Nanobody design against a DUF6894 family protein

The target is a DUF6894 family protein from Bradyrhizobium sp. LHD-71, possibly a single domain of it.

Target sequence: MPRYFFNVYNGTERHVDDVGEVLLGCREAWHEATISAGQSLRGLDGKLLLGSDWCMEVLDESGHKLYSLHVSATVHE

Starting nanobody (numbered sequentially along the chain): QVQLVESGGGVVQPGRSLRLSCAASGSTSNLYRTGWYRQAPGKQRELVASIRISDGSTNYADSVKGRFTISRDNSKNTMYLQMNSLKPEDTAVYYCYAVGIPGVYVPDSSSYAYWGQGTQVTVSS

Predicted structure:
Amino acid sequence: MPRYFFNVYNGTERHVDDVGEVLLGCREAWHEATISAGQSLRGLDGKLLLGSDWCMEVLDESGHKLYSLHVSATVHE
Amino acid sequence: QVQLVESGGGVVQPGRSLRLSCAASGSTSNLYRTGWYRQAPGKQRELVASIRISDGSTNYADSVKGRFTISRDNSKNTMYLQMNSLKPEDTAVYYCYAVGIPGVYVPDSSSYAYWGQGTQVTVSS
């Protein structure tokens, strides 16, 4: 079964997934990304810097980026 | 921090069963997925089984499907691997692991996962 990696940039730190998850395929990897992204945003507990981006990248075993999921926070003054 | 302690390894004859345990302690509320990897001498470590903590969804390596069962006791922060119909090919050091929710836990600079010290399983006649 293929392995997928879930890297996160939270606006200040890059969290590199060097373990990955063994999943059935790319559809399952996208499903995993949406679940973990929701938990990741909730777990920040308001600490995401305003004006910054949050990004999850899903990669395959070759390092090929399959999906990106972006959340942007904008300050309006 | 999270600490993981494995137990239940040993030497058994082919066809027999073992149950591995992995107790988690420390800051466990932000764990996302937990499971088992194994490493035989001279080989790369490989996934055996994993479980997503939020909903109990499981994955198994093809080589263990139907023989091994991963489970988790919600009240004890303990994960189990029931290993039935053991084969000599299952001989390895078994490591429990846990990963935190991406972007919430930043593990040590070399990895974002937590690992136990390993427990030896030997299947031989």

All structures and binding effects here are computational predictions, not experimental measurements.

Variant 1. There is reason to expect that R52V makes binding weaker than in the starting design. In the binder's CDR2, R52 forms a salt bridge with target E32 and lies against I35 on the same helix. Valine is short and uncharged, so it probably cannot replace that pairing, though the variant cannot be placed reliably on the target. The starting design remains the current lead.

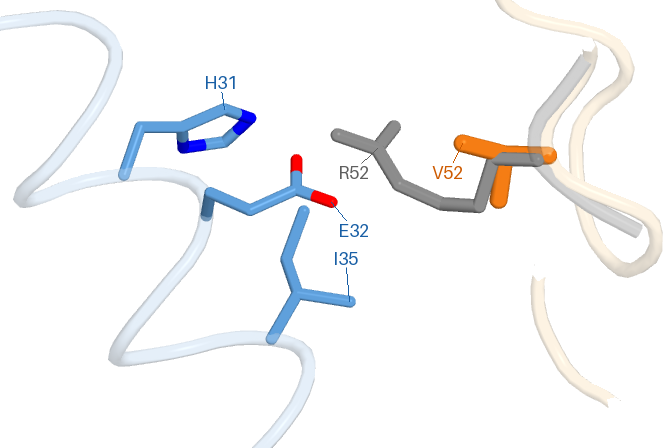
R52V laid onto the earlier design's pose near target H31, E32 and I35, with the old side chain gray, the new one orange and target residues blue. In every panel, a dashed line is a polar contact in that particular model; the text follows the consensus of the predictions, so the two can differ.

Variant 2. The prediction for N59L is affinity-enhancing. The CDR2 asparagine hydrogen-bonds to the backbone of target V22, whereas leucine rests against target M1 and L24. Covering these nonpolar loop residues plausibly outweighs the lost bond. Other contacts shift too, with binder P102 reaching target F6, Y112 bonding to target H15 and A113 meeting target V19. This variant becomes the current lead.

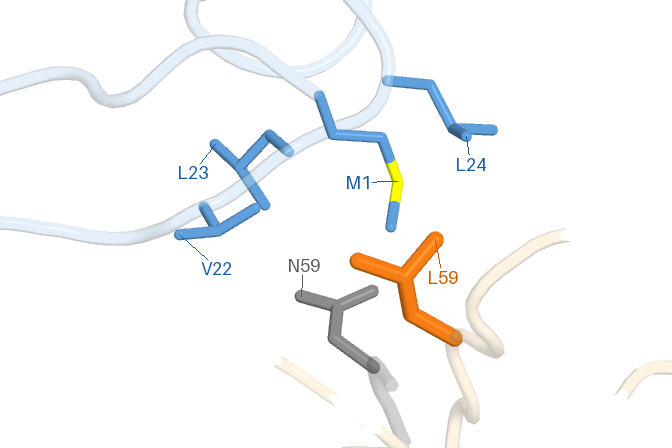
N59L with target M1, V22, L23 and L24.

Variant 3. Relative to the current lead, Y112F gives a predicted binder of about equal strength. The CDR3 tyrosine lies against target H15 and hydrogen-bonds to it, while phenylalanine only grazes target D18 and V19. The H15 interaction therefore seems dispensable. Y112 is kept.

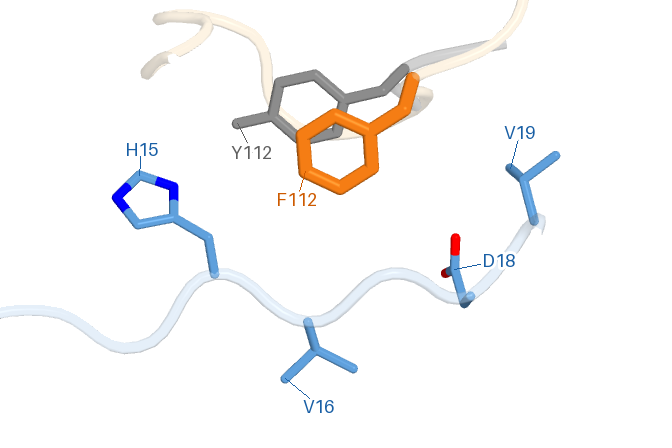
Y112F with target H15, V16, D18 and V19.

Variant 4. With P102F, the nanobody is expected to bind the target worse. P102 in CDR3 nestles against target F6, S36 and M56, and its backbone hydrogen-bonds to target S40. The variant has no dependable modelled pose. Phenylalanine may be too large for this spot, or the loop may need proline's rigidity. P102 stays.

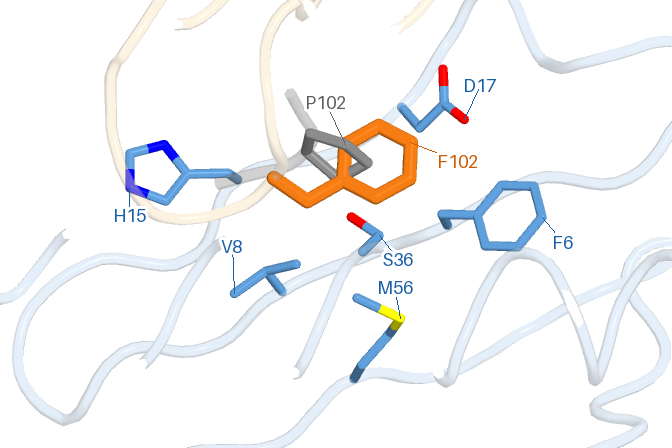
P102F with target F6, S36, M56 and nearby residues.

Variant 5. Applied to the current lead, Y32L is predicted to be detrimental to binding. Y32 in CDR1 stretches along the target helix over E32, I35, S36 and Q39, and hydrogen-bonds to target E32. Leucine keeps only S36, and binder P102 also loses target F6. The smaller, branched side chain probably covers too little of the helix. The mutation is dropped.

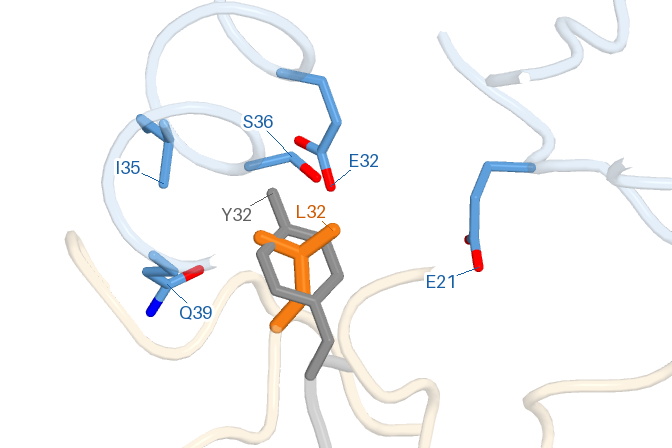
Y32L with target E32, I35, S36 and Q39.

Variant 6. There is reason to expect that S54A makes binding much weaker. The CDR2 serine hydrogen-bonds to target Q39, which alanine's side chain cannot do. With no trustworthy pose for the variant, it is unclear whether that bond or an effect on the loop accounts for so large a drop. S54 is retained.

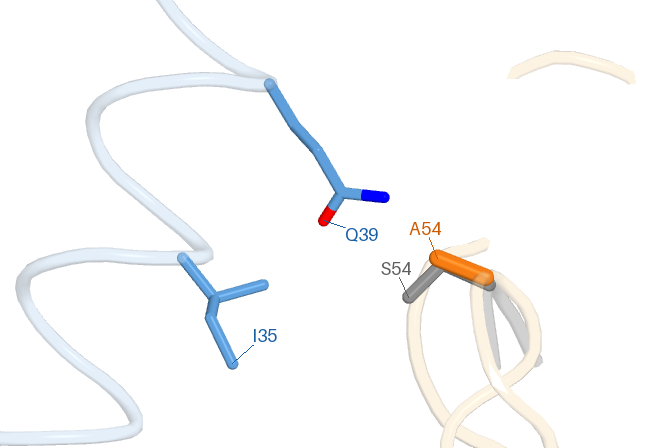
S54A with target I35 and Q39.

Variant 7. A113V is predicted to be strongly affinity-reducing. A113 in CDR3 sits against target V19, and the valine variant cannot be positioned with confidence. Although valine is also nonpolar, its branching may crowd a close fit or disturb the base of CDR3. A113 stays.

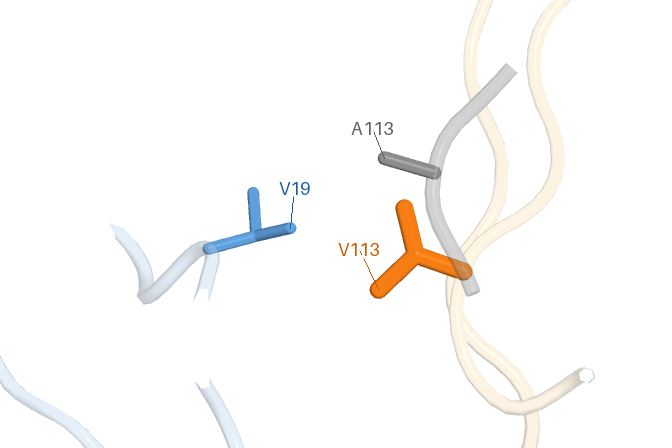
A113V with target V19.

Variant 8. Compared with the current lead, V99R is modelled as a better binder. The CDR3 valine only brushes target V19 and E21. Arginine forms salt bridges with target D17 and E21 and hydrogen-bonds to the backbone of target G20, so its length and positive charge appear well matched to this acidic loop. Binder Y97 also gains a hydrogen bond to target E21, while the bonds from S54 to target Q39 and Y112 to target H15 disappear. The current lead is now N59L+V99R.

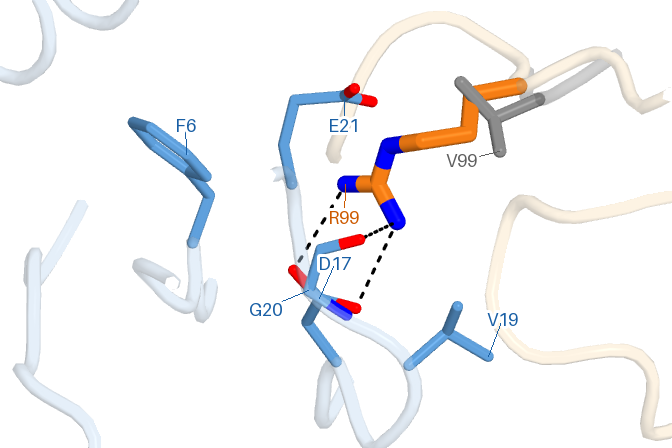
V99R with target D17, V19, G20 and E21.

Variant 9. If Y32F is made, the nanobody is predicted to bind better. Phenylalanine gives up the hydrogen bond to target E32 but still lies against target E32, S36 and Q39, and it also contacts I35, which tyrosine misses in the current lead. Taken with Y32L, this suggests that the broad aromatic ring matters more than the hydroxyl. The current lead becomes Y32F+N59L+V99R.

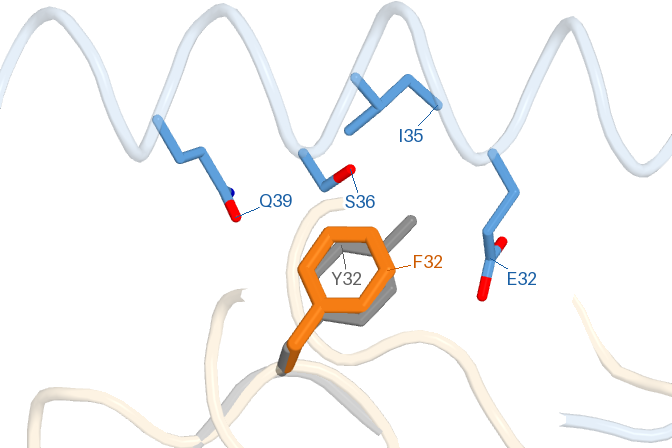
Y32F with target E32, I35, S36 and Q39.

Variant 10. In this background, F32I is predicted to be detrimental to binding. Isoleucine holds on to target E32 but loses I35, S36 and Q39. Nearby, binder P102 loses target F6 and S36, though I101 picks up S36. As with leucine, nonpolar character alone seems insufficient without a flat ring to span the helix. F32 is kept.

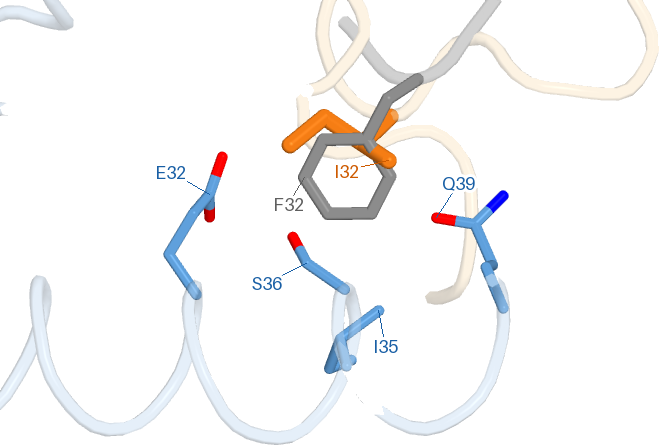
F32I with target E32, I35, S36 and Q39.

Variant 11. D55K can be expected to weaken binding. The CDR2 aspartate makes only glancing contact with target I35, and lysine finds no lasting partner. The contacts do not explain the decline, but they show that this added positive charge reaches none of the target's acidic residues consistently. D55 stays.

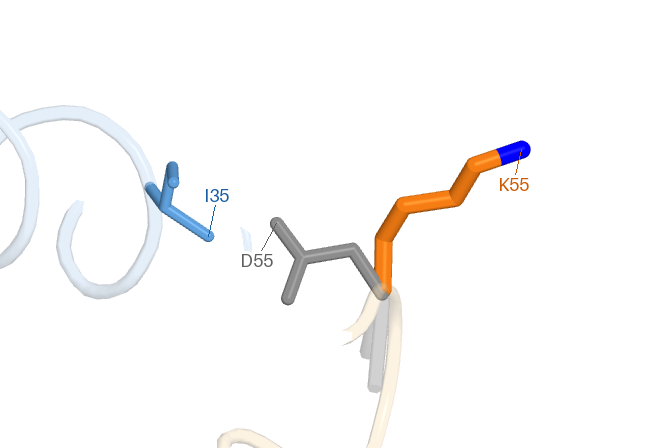
D55K with target I35.

Variant 12. The prediction for S110A is roughly affinity-neutral. S110 in CDR3 just skims target V16 and D18, and alanine makes no persistent contact. The position appears peripheral, with little to lose by removing the hydroxyl. The current lead is unchanged.

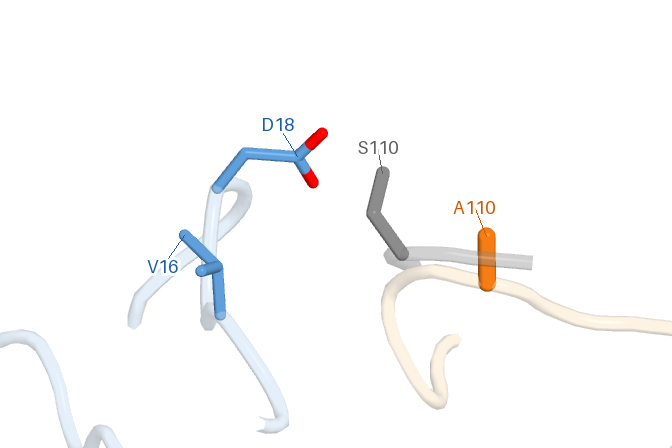
S110A with target V16 and D18.

Variant 13. Relative to the current lead, R52Y makes a far poorer predicted binder. Here the arginine hydrogen-bonds to target H31, forms a salt bridge with target E32 and lies against target I35. Tyrosine still reaches these residues, but offers E32 only a neutral hydrogen bond. Elsewhere, binder R99 gains a salt bridge to target E32 and R33 one to target E21, while L59 loses target M1. Together with R52V, this suggests that the charge at position 52 is hard to replace. R52 is retained.

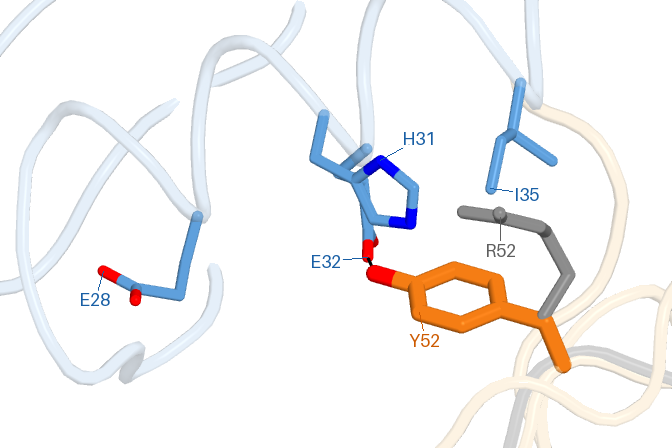
R52Y with target E28, H31, E32 and I35, the old binder laid onto the new pose.

Variant 14. With R33H, the nanobody is expected to bind much worse. R33 in CDR1 lies against target E21 and forms a salt bridge with target E32. Histidine touches both, but the salt bridge becomes a hydrogen bond. Binder R52 also loses target I35, and L59 loses target L23. A shorter, mostly uncharged side chain is probably a poor match for these glutamates. R33 stays.

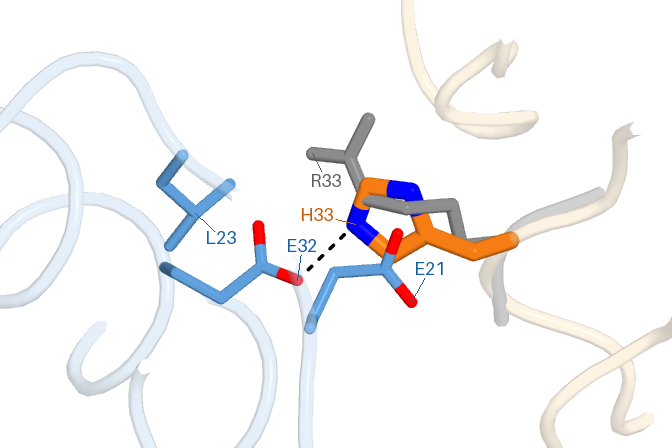
R33H with target E21, L23 and E32.

Variant 15. Applied to the current lead, Y112E is predicted to be about neutral for binding. The tyrosine now hydrogen-bonds to the backbone of target H15 and rests on target H15 and D17. Glutamate contacts target D17 and V19 instead. Since both phenylalanine and glutamate are tolerated, the position seems undemanding, even beside an acidic loop. The mutation is not carried forward.

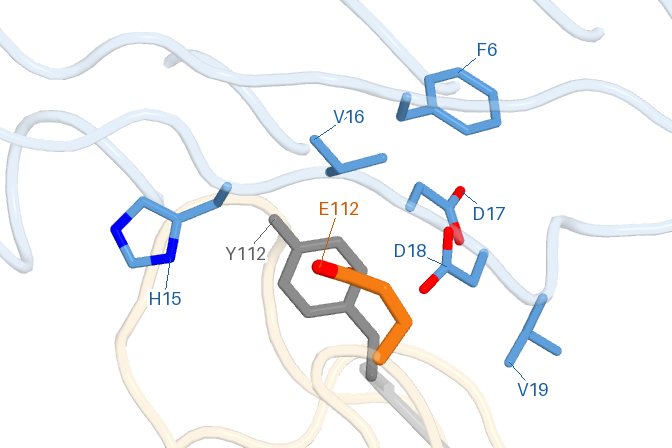
Y112E with target H15, D17, V19 and nearby residues.

Variant 16. There is reason to expect that R99D makes binding far weaker. It removes the arginine that pairs with target D17 and E21 and bonds to the backbone of G20. No reliable pose emerges, but aspartate would likely be repelled by those acidic residues, which fits the earlier gain from V99R. R99 is kept.

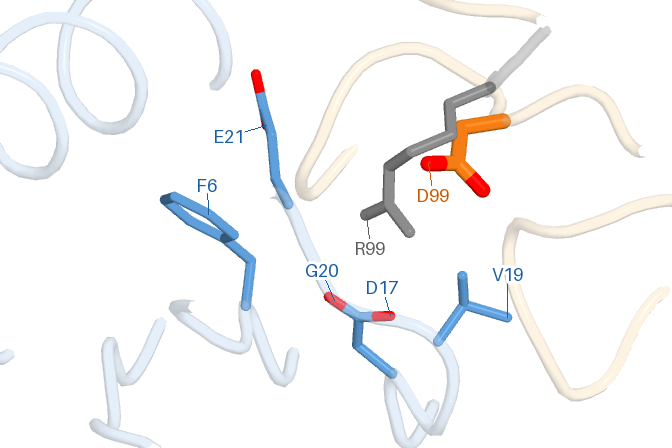
R99D with target D17, G20 and E21.

Variant 17. Y105I is predicted to be essentially affinity-neutral. The CDR3 tyrosine has only marginal contact with target H15, whereas isoleucine settles against it. The closer contact brings no clear benefit, in keeping with the apparently minor role of H15 in the Y112 variants. Y105 stays.

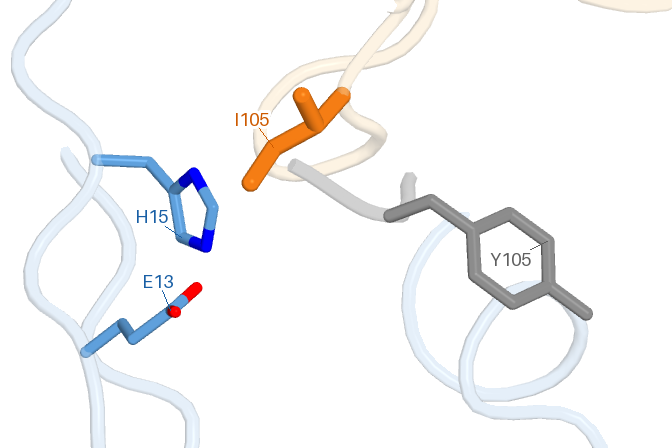
Y105I with target E13 and H15, the old binder laid onto the new pose.

Variant 18. Against the current lead, S111D is modelled as a much poorer binder. S111 in CDR3 only grazes target V19, and aspartate has no stable contact. Binder Y97, R99 and P102 lose packing against target E21, G20 and F6 respectively, although R33 and Y112 gain polar contacts. Repulsion from the acidic loop or a change in CDR3 shape could be responsible, but the contacts do not settle this. S111 is retained.

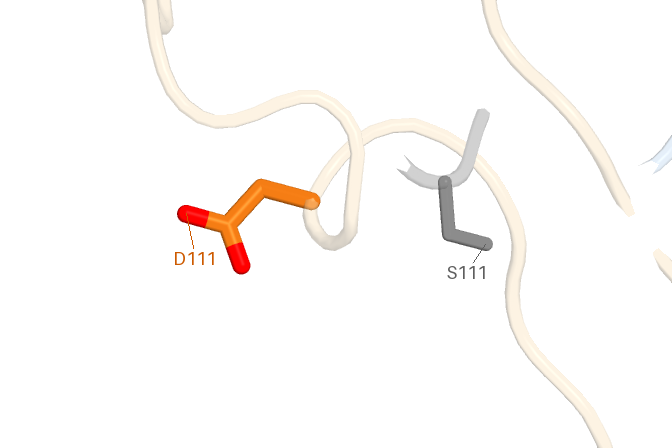
S111D with the old binder laid onto the new pose and no target residue close enough to draw.

Variant 19. If S54Y is made, the nanobody is expected to bind about equally well. In the current lead, the serine makes only slight contact with target I35 and Q39, while tyrosine lies against both. Serine itself is evidently not essential in this background, so the large drop with S54A in an earlier one remains unexplained. The current lead stands.

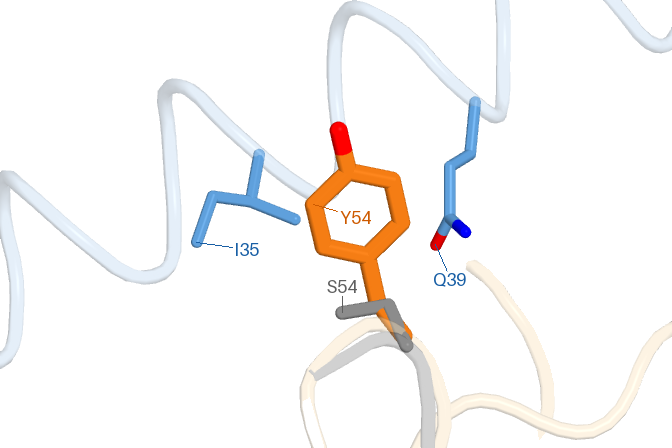
S54Y with target I35 and Q39.

The best design overall is Y32F+N59L+V99R. It is predicted to bind far better than the starting nanobody, with moderate confidence in the modelled interface.

Final sequence: QVQLVESGGGVVQPGRSLRLSCAASGSTSNLFRTGWYRQAPGKQRELVASIRISDGSTLYADSVKGRFTISRDNSKNTMYLQMNSLKPEDTAVYYCYARGIPGVYVPDSSSYAYWGQGTQVTVSS

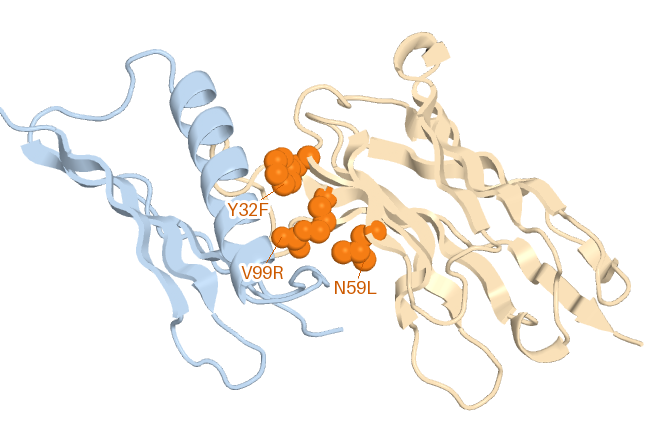
The final complex, with the target pale blue, the binder pale orange and the side chains changed by Y32F+N59L+V99R as orange spheres.

On this target, the predictions favor long, positively charged side chains placed directly against acidic residues: binder R33 and R52 at target E32, and binder R99 at target D17 and E21. They also favor an aromatic ring at binder position 32, with phenylalanine the best of those tried, lying along the target helix from E32 to Q39. At binder position 59 they prefer leucine to asparagine, covering the nonpolar patch of target M1, L23 and L24. Compact residues appear to suit binder P102, against target F6 and S36, and A113, against target V19. Binder Y37, L47, Y97, I101 and V104 add supporting contacts but were not varied.

The predictions argue against replacing any of those arginines, putting a branched aliphatic residue at binder position 32, or adding bulk at 102 or 113. They also disfavor aspartate at 99 or 111, alanine at 54 and lysine at 55. Binder positions 105, 110 and 112 tolerate the mutations tried, but none of these brings a predicted gain.